# Editing a nanobody against a Bacteroidota ribosomal subunit interface protein

Target, ribosomal subunit interface protein from Bacteroidota (possibly one domain): MQIYIHSVRFDAEKKLINFINKKMEKLIKFDDELISSDVFLRIENSTDKSNKLVEVKINSGFKELFASKKRETFEEAVDNVQEILIRLVKKNKQKKRST

Starting nanobody, numbered sequentially along the chain: DVQLVESGGGLVQPGGSLRLSCAASGFTFDDFYMGWFRQAPGKEREFIGAINHIRDITFYAVSVKGRFTISRDNSKNTLYLQMNSLRPEDTAVYYCAASDHSVFSDDFSADYWGQGTLVTVSS

Every structure and outcome here is computed, and none is measured.

## Trial 1: N52->D + H53->W + I57->H + F59->R

With these CDR2 edits, computed binding falls far below that of the reference, the best design so far and initially the starting nanobody. In the reference, N52 and H53 hydrogen-bond to target E55 and E44, respectively, while I57 and F59 lie against target F66. The variant cannot be placed reliably. An acid facing E55 and polar groups around F66 are plausible liabilities.

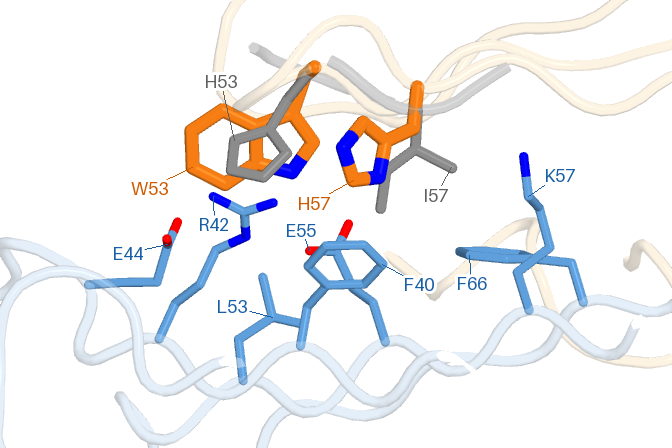
H53->W and I57->H overlaid on the earlier pose, with old side chains gray, new ones orange, and target residues, including E44, E55 and F66, blue. Each close-up shows one of several predicted models, with close polar atoms joined by dashes; the text follows the consensus of the predictions, so the two can differ.

## Trial 2: D30->S + S105->D

This pair is predicted to be beneficial and becomes the reference. In CDR3, S105 only grazes target L88, whereas D105 rests against it and forms a salt bridge with K91 on the same helix. Binder position 30, in CDR1, has no lasting contact either way, so the new charge pair is the likelier cause.

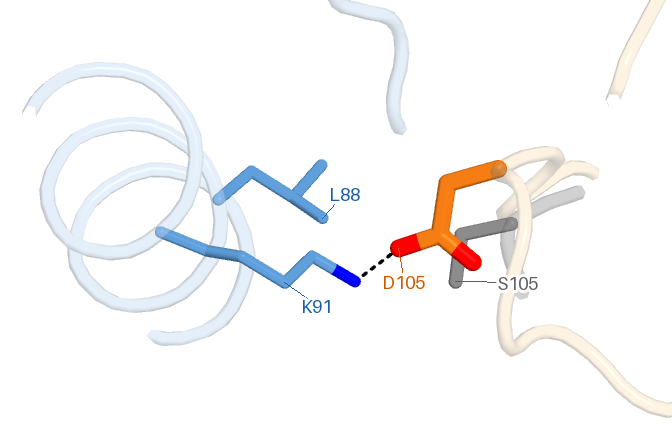
S105->D beside target L88 and K91.

## Trial 3: H53->K + S102->L

The variant is expected to be a much weaker binder and is dropped. K53 turns the hydrogen bond with target E44 into a salt bridge, but neighboring N52 loses its bond to target E55. In CDR3, L102 still touches target F66 but lacks serine's backbone hydrogen bond to target S68. These losses may outweigh both the bridge and new contacts between binder F104 and F66.

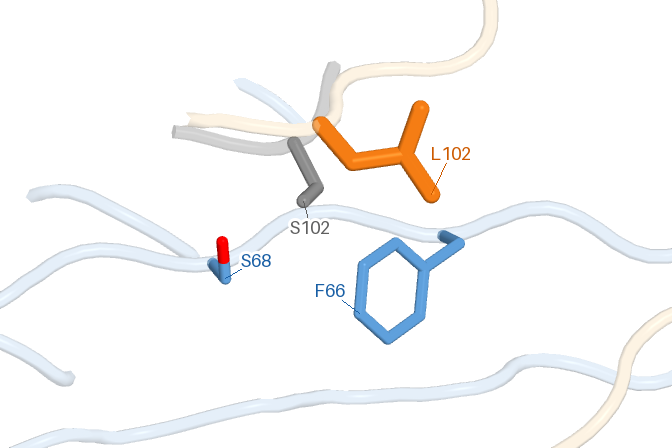
S102->L with target F66 and S68.

## Trial 4: I54->E + V103->F

Computed binding goes down, and the reference stays. In CDR2, E54 keeps the contact with target R42 and adds a salt bridge to target R9. In CDR3, V103 nestles against target helix residues I84 and L88, while F103 only brushes target F66 and A67. Binder D105 also loses its bridge to target K91, suggesting that the ring is too bulky to sit beside the helix.

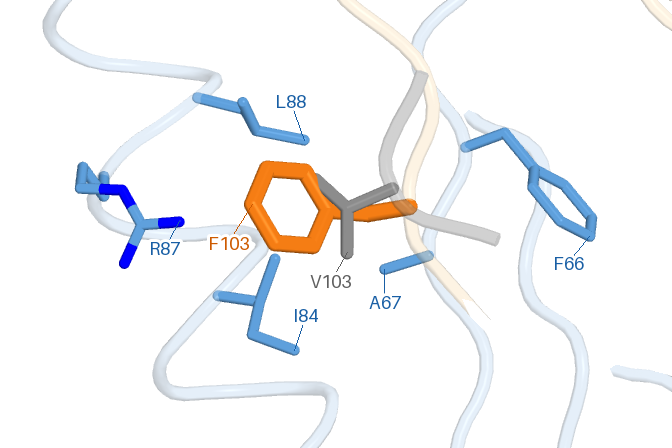
V103->F among target F66, A67, I84 and L88.

## Trial 5: R55->G + F59->L

The calculation favors these CDR2 edits, and both enter the reference. L59 lies against target E64 and F66, as phenylalanine does, and binder F104 now meets F66 too. Position 55 has no persistent contact before or after. Leucine may fit better around F66, or glycine may ease the loop's turn; the trial cannot separate the two.

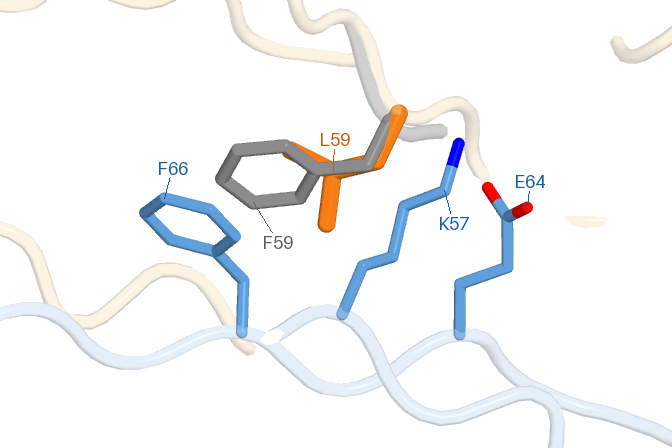
F59->L near target K57, E64 and F66.

## Trial 6: H101->R + S102->G

These CDR3 edits are predicted to be neutral, leaving the reference unchanged. Neither H101 nor R101 engages the target steadily. G102 gives up serine's packing against target S68 but retains the main-chain hydrogen bond, which needs no side chain.

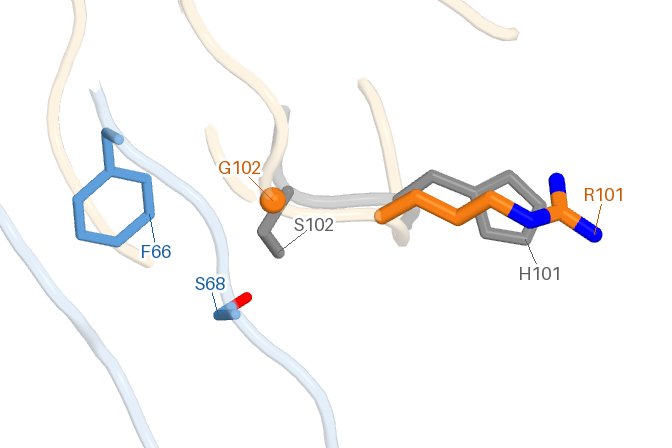
S102->G and H101->R with target F66 and S68.

## Trial 7: L59->F + S102->G + D106->G + S109->G

Computed binding goes down sharply, so none is kept. F59 stays on target F66 but trades E64 for K57. G106 forfeits aspartate's salt bridge to target K95, while G102 still bonds to target S68 and position 109 remains without a steady partner. The lost charge, the restored ring and a more flexible, glycine-rich CDR3 could all contribute.

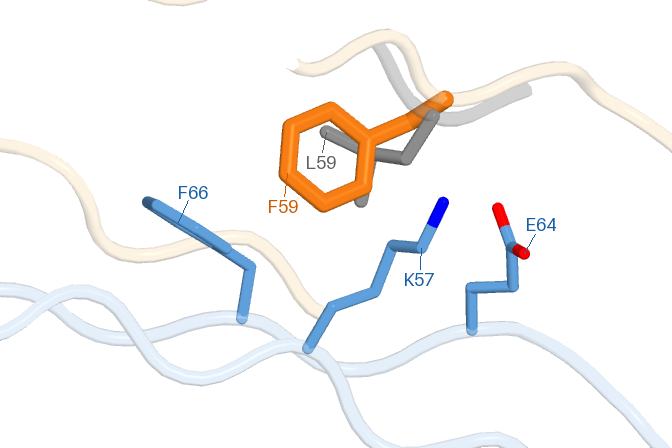
L59->F beside target K57, E64 and F66.

## Trial 8: Y33->L + D56->T + I57->V + S102->R

This set is strongly disfavored by the calculation and is discarded. In CDR1, L33 still touches target F66 but cannot make tyrosine's hydrogen bonds to target E55 and S68. In CDR2, T56 loses the salt bridge to target R42. V57 retains target F40 and F66, and R102 retains the backbone bond to S68, so suspicion falls mainly on the missing polar groups at 33 and 56.

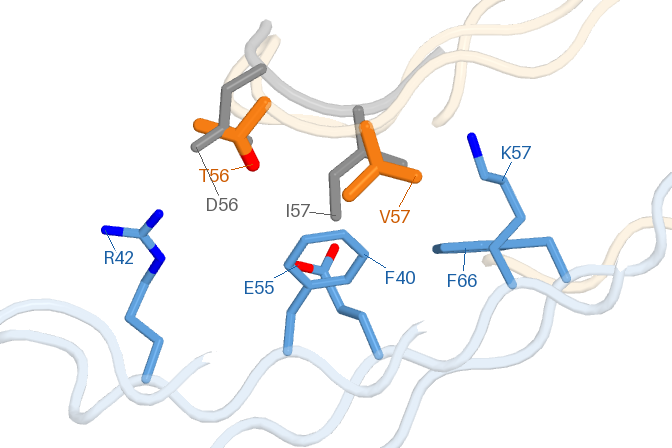
I57->V and D56->T with target F40, R42, E55 and F66.

## Trial 9: D56->M + D106->K

Replacing these acids is predicted to be highly deleterious, and the reference holds. M56 merely skims target R42, and K106 has no stable partner where aspartate pairs with target K95. The bridge from binder D105 to target K91 also disappears. These basic parts of the target appear to need negative charge opposite them.

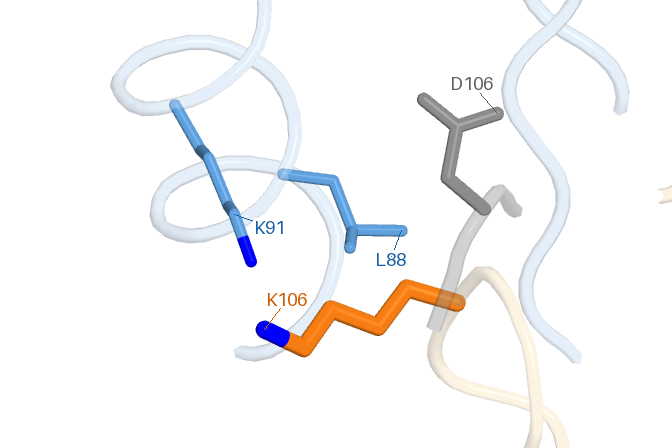
D106->K near target L88 and K91, with the old binder overlaid on the new pose.

## Trial 10: Y33->S + H53->Y + D56->G + D106->L

A far weaker binder is expected, and the edits are set aside. No dependable pose emerges, so the new contacts are unknown. The replaced side chains supply hydrogen bonds to target E55, S68 and E44 and salt bridges to target R42 and K95. Disturbing anchors in every CDR at once probably leaves too little to position the nanobody.

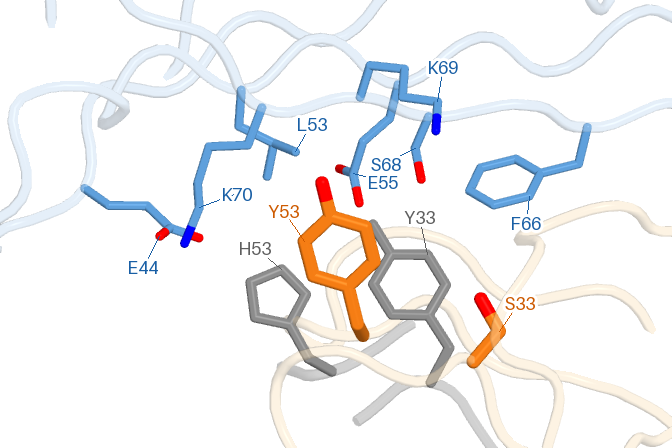
H53->Y and Y33->S with target E44, E55, F66 and S68.

## Trial 11: I57->L + L59->F + H101->D + S102->G

Computed binding drops steeply, and the reference is retained. L57 keeps isoleucine's partners, F59 adds target K57, and D101 gains a salt bridge to target K69 and a backbone bond to S68. However, G102 and binder Y33 lose their hydrogen bonds to S68, while binder V103 and F104 leave target L88 and F66. The new charge pair may pull CDR3 out of a better arrangement.

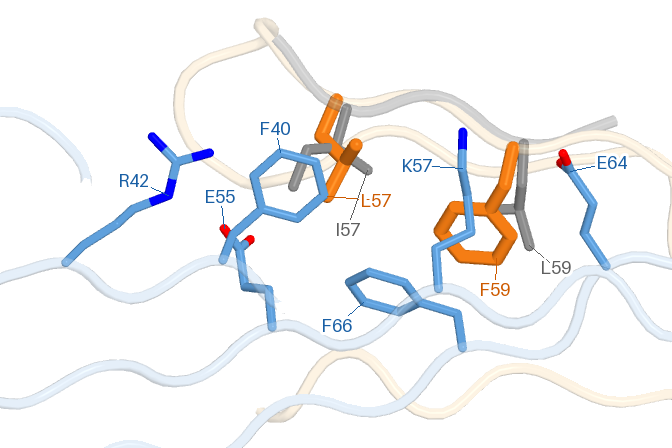
I57->L and L59->F among target F40, E55, K57, E64 and F66.

## Trial 12: F32->Y + H101->R + S102->G + D106->E

Computed binding goes up, making this variant the reference. R101 now forms a salt bridge with target E44 and leans on L53, despite the like charge of target K70 nearby. G102 bonds to target S68 through its backbone, and the longer E106 pairs with target K91 instead of K95.

Because the edits at 101 and 102 are neutral in trial 6, the gain seems to require Y32, E106 or both. Y32, in CDR1, has no steady contact, so any effect from it is presumably indirect.

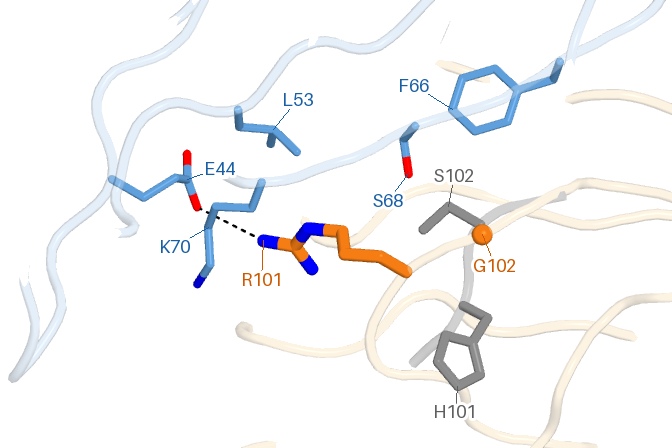
S102->G and H101->R with target E44, L53, S68 and K70.

## Trial 13: T58->I + D105->E

The calculation disfavors this pair, and neither edit is kept. In CDR2, I58 loses threonine's backbone hydrogen bond to target K57. E105 pairs with target K63 rather than K91, and binder V103 comes off target A67. Charge is conserved, but the extra methylene may redirect the acid and shift the loop.

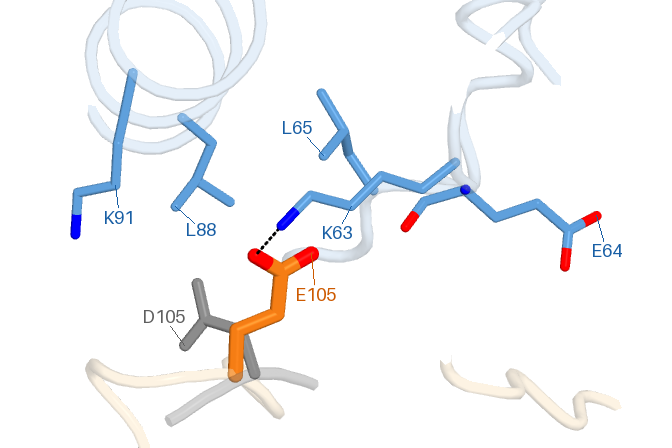
D105->E with target K63, L88 and K91.

## Trial 14: Y33->F + I54->L

This variant is expected to bind much more weakly and is not adopted. L54 rests on target R42 just as isoleucine does. F33 still lies against target F66 and S68 but, lacking a hydroxyl, loses the hydrogen bonds to E55 and S68. Binder R101 and E106 lose their salt bridges as well. The hydroxyl is the likeliest cause, though it is not tested alone.

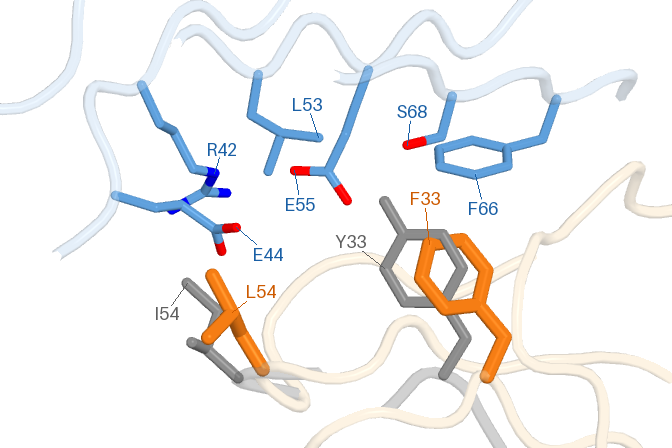
Y33->F and I54->L beside target R42, E55, F66 and S68.

## Trial 15: H53->K + V103->M

The predicted effect is strongly deleterious, so the reference stands. K53 scarcely reaches target E44, which histidine both touches and hydrogen-bonds, and binder R101 loses its bridge to that acid. M103 contacts target I84 in place of A67 and L88. Together with trial 3, this suggests that lysine is a poor substitute for histidine, whether or not it pairs with E44.

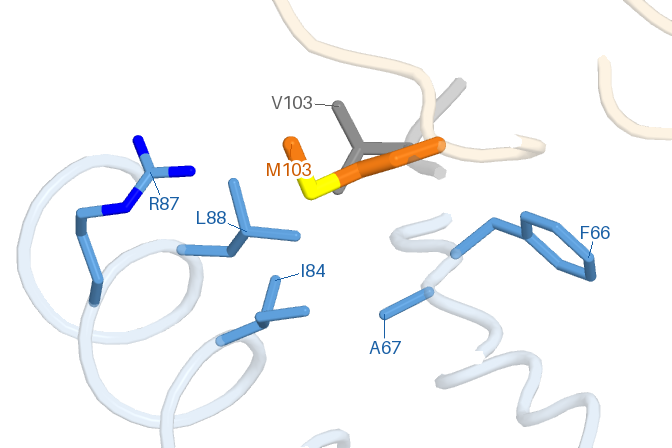
V103->M among target A67, I84 and L88.

## Trial 16: L59->F + E106->G

Computed binding goes down by a large margin, and both edits are dropped. F59 exchanges target L65 for K57, while G106 loses the salt bridge to target K91. Extra helix packing by binder V103 and D105 apparently does not compensate. As in trial 7, the ring and the missing acid arrive together, so their costs cannot be separated.

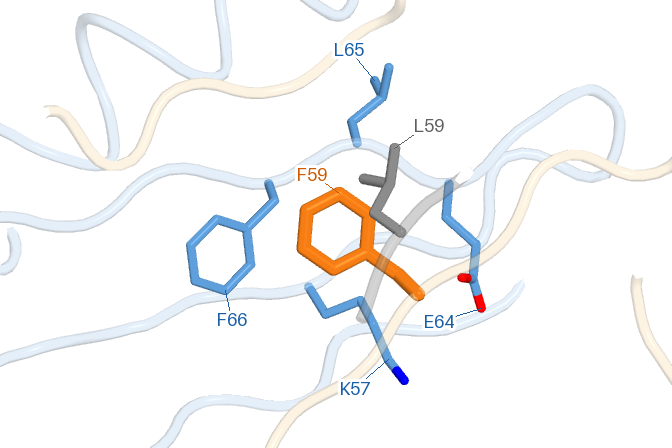
L59->F with target K57, E64, L65 and F66.

## Trial 17: I54->F + L59->Y + F104->V + D105->Q

This combination is heavily disfavored by the calculation and goes no further. Its placement is too uncertain to assign contacts. In the reference, I54 meets target R42, L59 and F104 share target F66, and D105 pairs with target K91. Larger CDR2 side chains, less cover from 104 and a neutral amide at 105 could each spoil the fit.

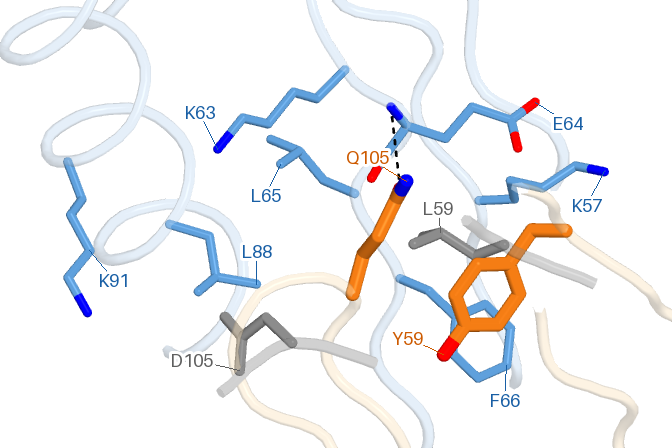
L59->Y and D105->Q near target E64, F66, L88 and K91.

## Trial 18: G102->P + V103->W

A weaker binder is expected from these edits, which are not retained. Proline has no backbone NH, and P102 touches target S68 without glycine's hydrogen bonds. W103 makes only glancing contacts, where valine sits against target A67 and L88. Binder R101 and D105 also lose their bridges, although E106 finds target K63. Rigidity and bulk probably distort CDR3.

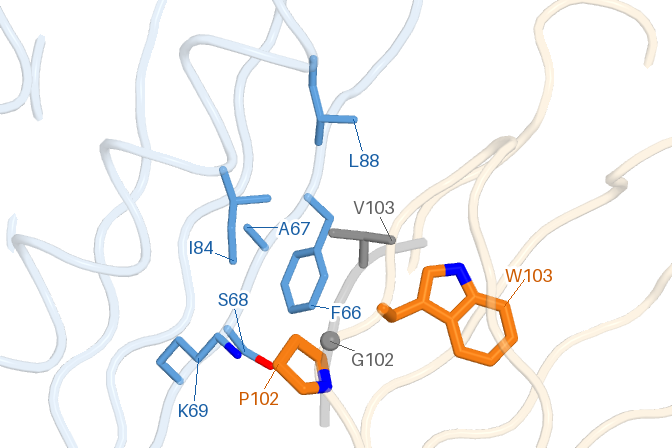
V103->W and G102->P with target F66, A67, S68 and L88.

## Trial 19: Y33->L + L59->F + R101->K + F104->L

These edits are predicted to be deleterious, and the reference remains. The nanobody shifts on the target: L33 and F59 have no stable contacts, K101 lacks arginine's bridge to target E44, and L104 stays on target F66. Binder S30 and D31 pick up target K70, but H53 loses its bond to E44 and I57 leaves target F40 and E55. The rearrangement obscures each edit's share.

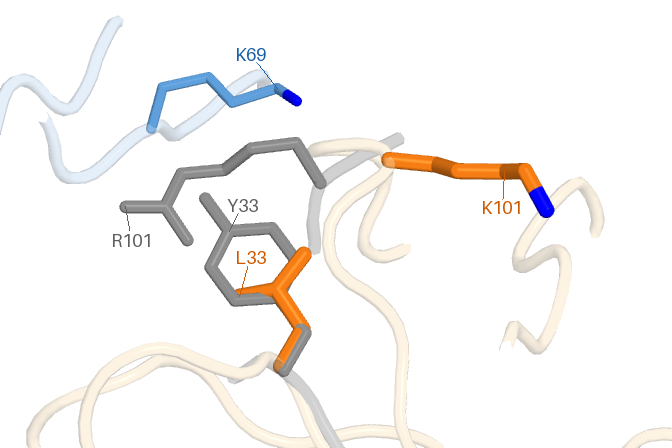
Y33->L and R101->K with target K69, the old binder overlaid on the new pose.

## The final design

The best design comes from trial 12 and carries D30->S + F32->Y + R55->G + F59->L + H101->R + S102->G + S105->D + D106->E. Its computed binding is far better than that of the start, and its interface is predicted with confidence.

Final sequence: DVQLVESGGGLVQPGGSLRLSCAASGFTFSDYYMGWFRQAPGKEREFIGAINHIGDITLYAVSVKGRFTISRDNSKNTLYLQMNSLRPEDTAVYYCAASDRGVFDEDFSADYWGQGTLVTVSS

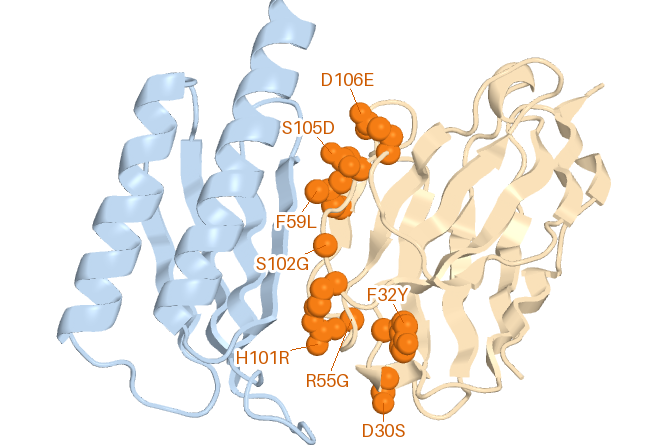
The whole final complex, with the target pale blue, the binder pale orange and side chains that differ from the start as orange spheres.

## What the target wants from a binder

Every trial combines edits, so preferences at single positions are inferences. On the target's strands, the predictions favor hydrophobic cover for F66 from binder Y33, I57, L59 and F104, with leucine rather than an aromatic ring at 59. Around this patch they favor specific polar partners: the Y33 hydroxyl for target E55 and S68, N52 for target E55, H53 and R101 for target E44, and D56 for target R42.

In CDR3, they favor glycine or serine at 102, with its backbone bonded to target S68, and a compact valine at 103 against target A67 and L88. Acids at 105, 106 and 107 complement K91 on the target helix.

The predictions argue against removing the Y33 hydroxyl or the acids at 56 and 106, placing lysine at 53 or proline at 102, and enlarging V103. A new salt bridge is a poor predicted trade when it displaces existing hydrogen bonds and packing.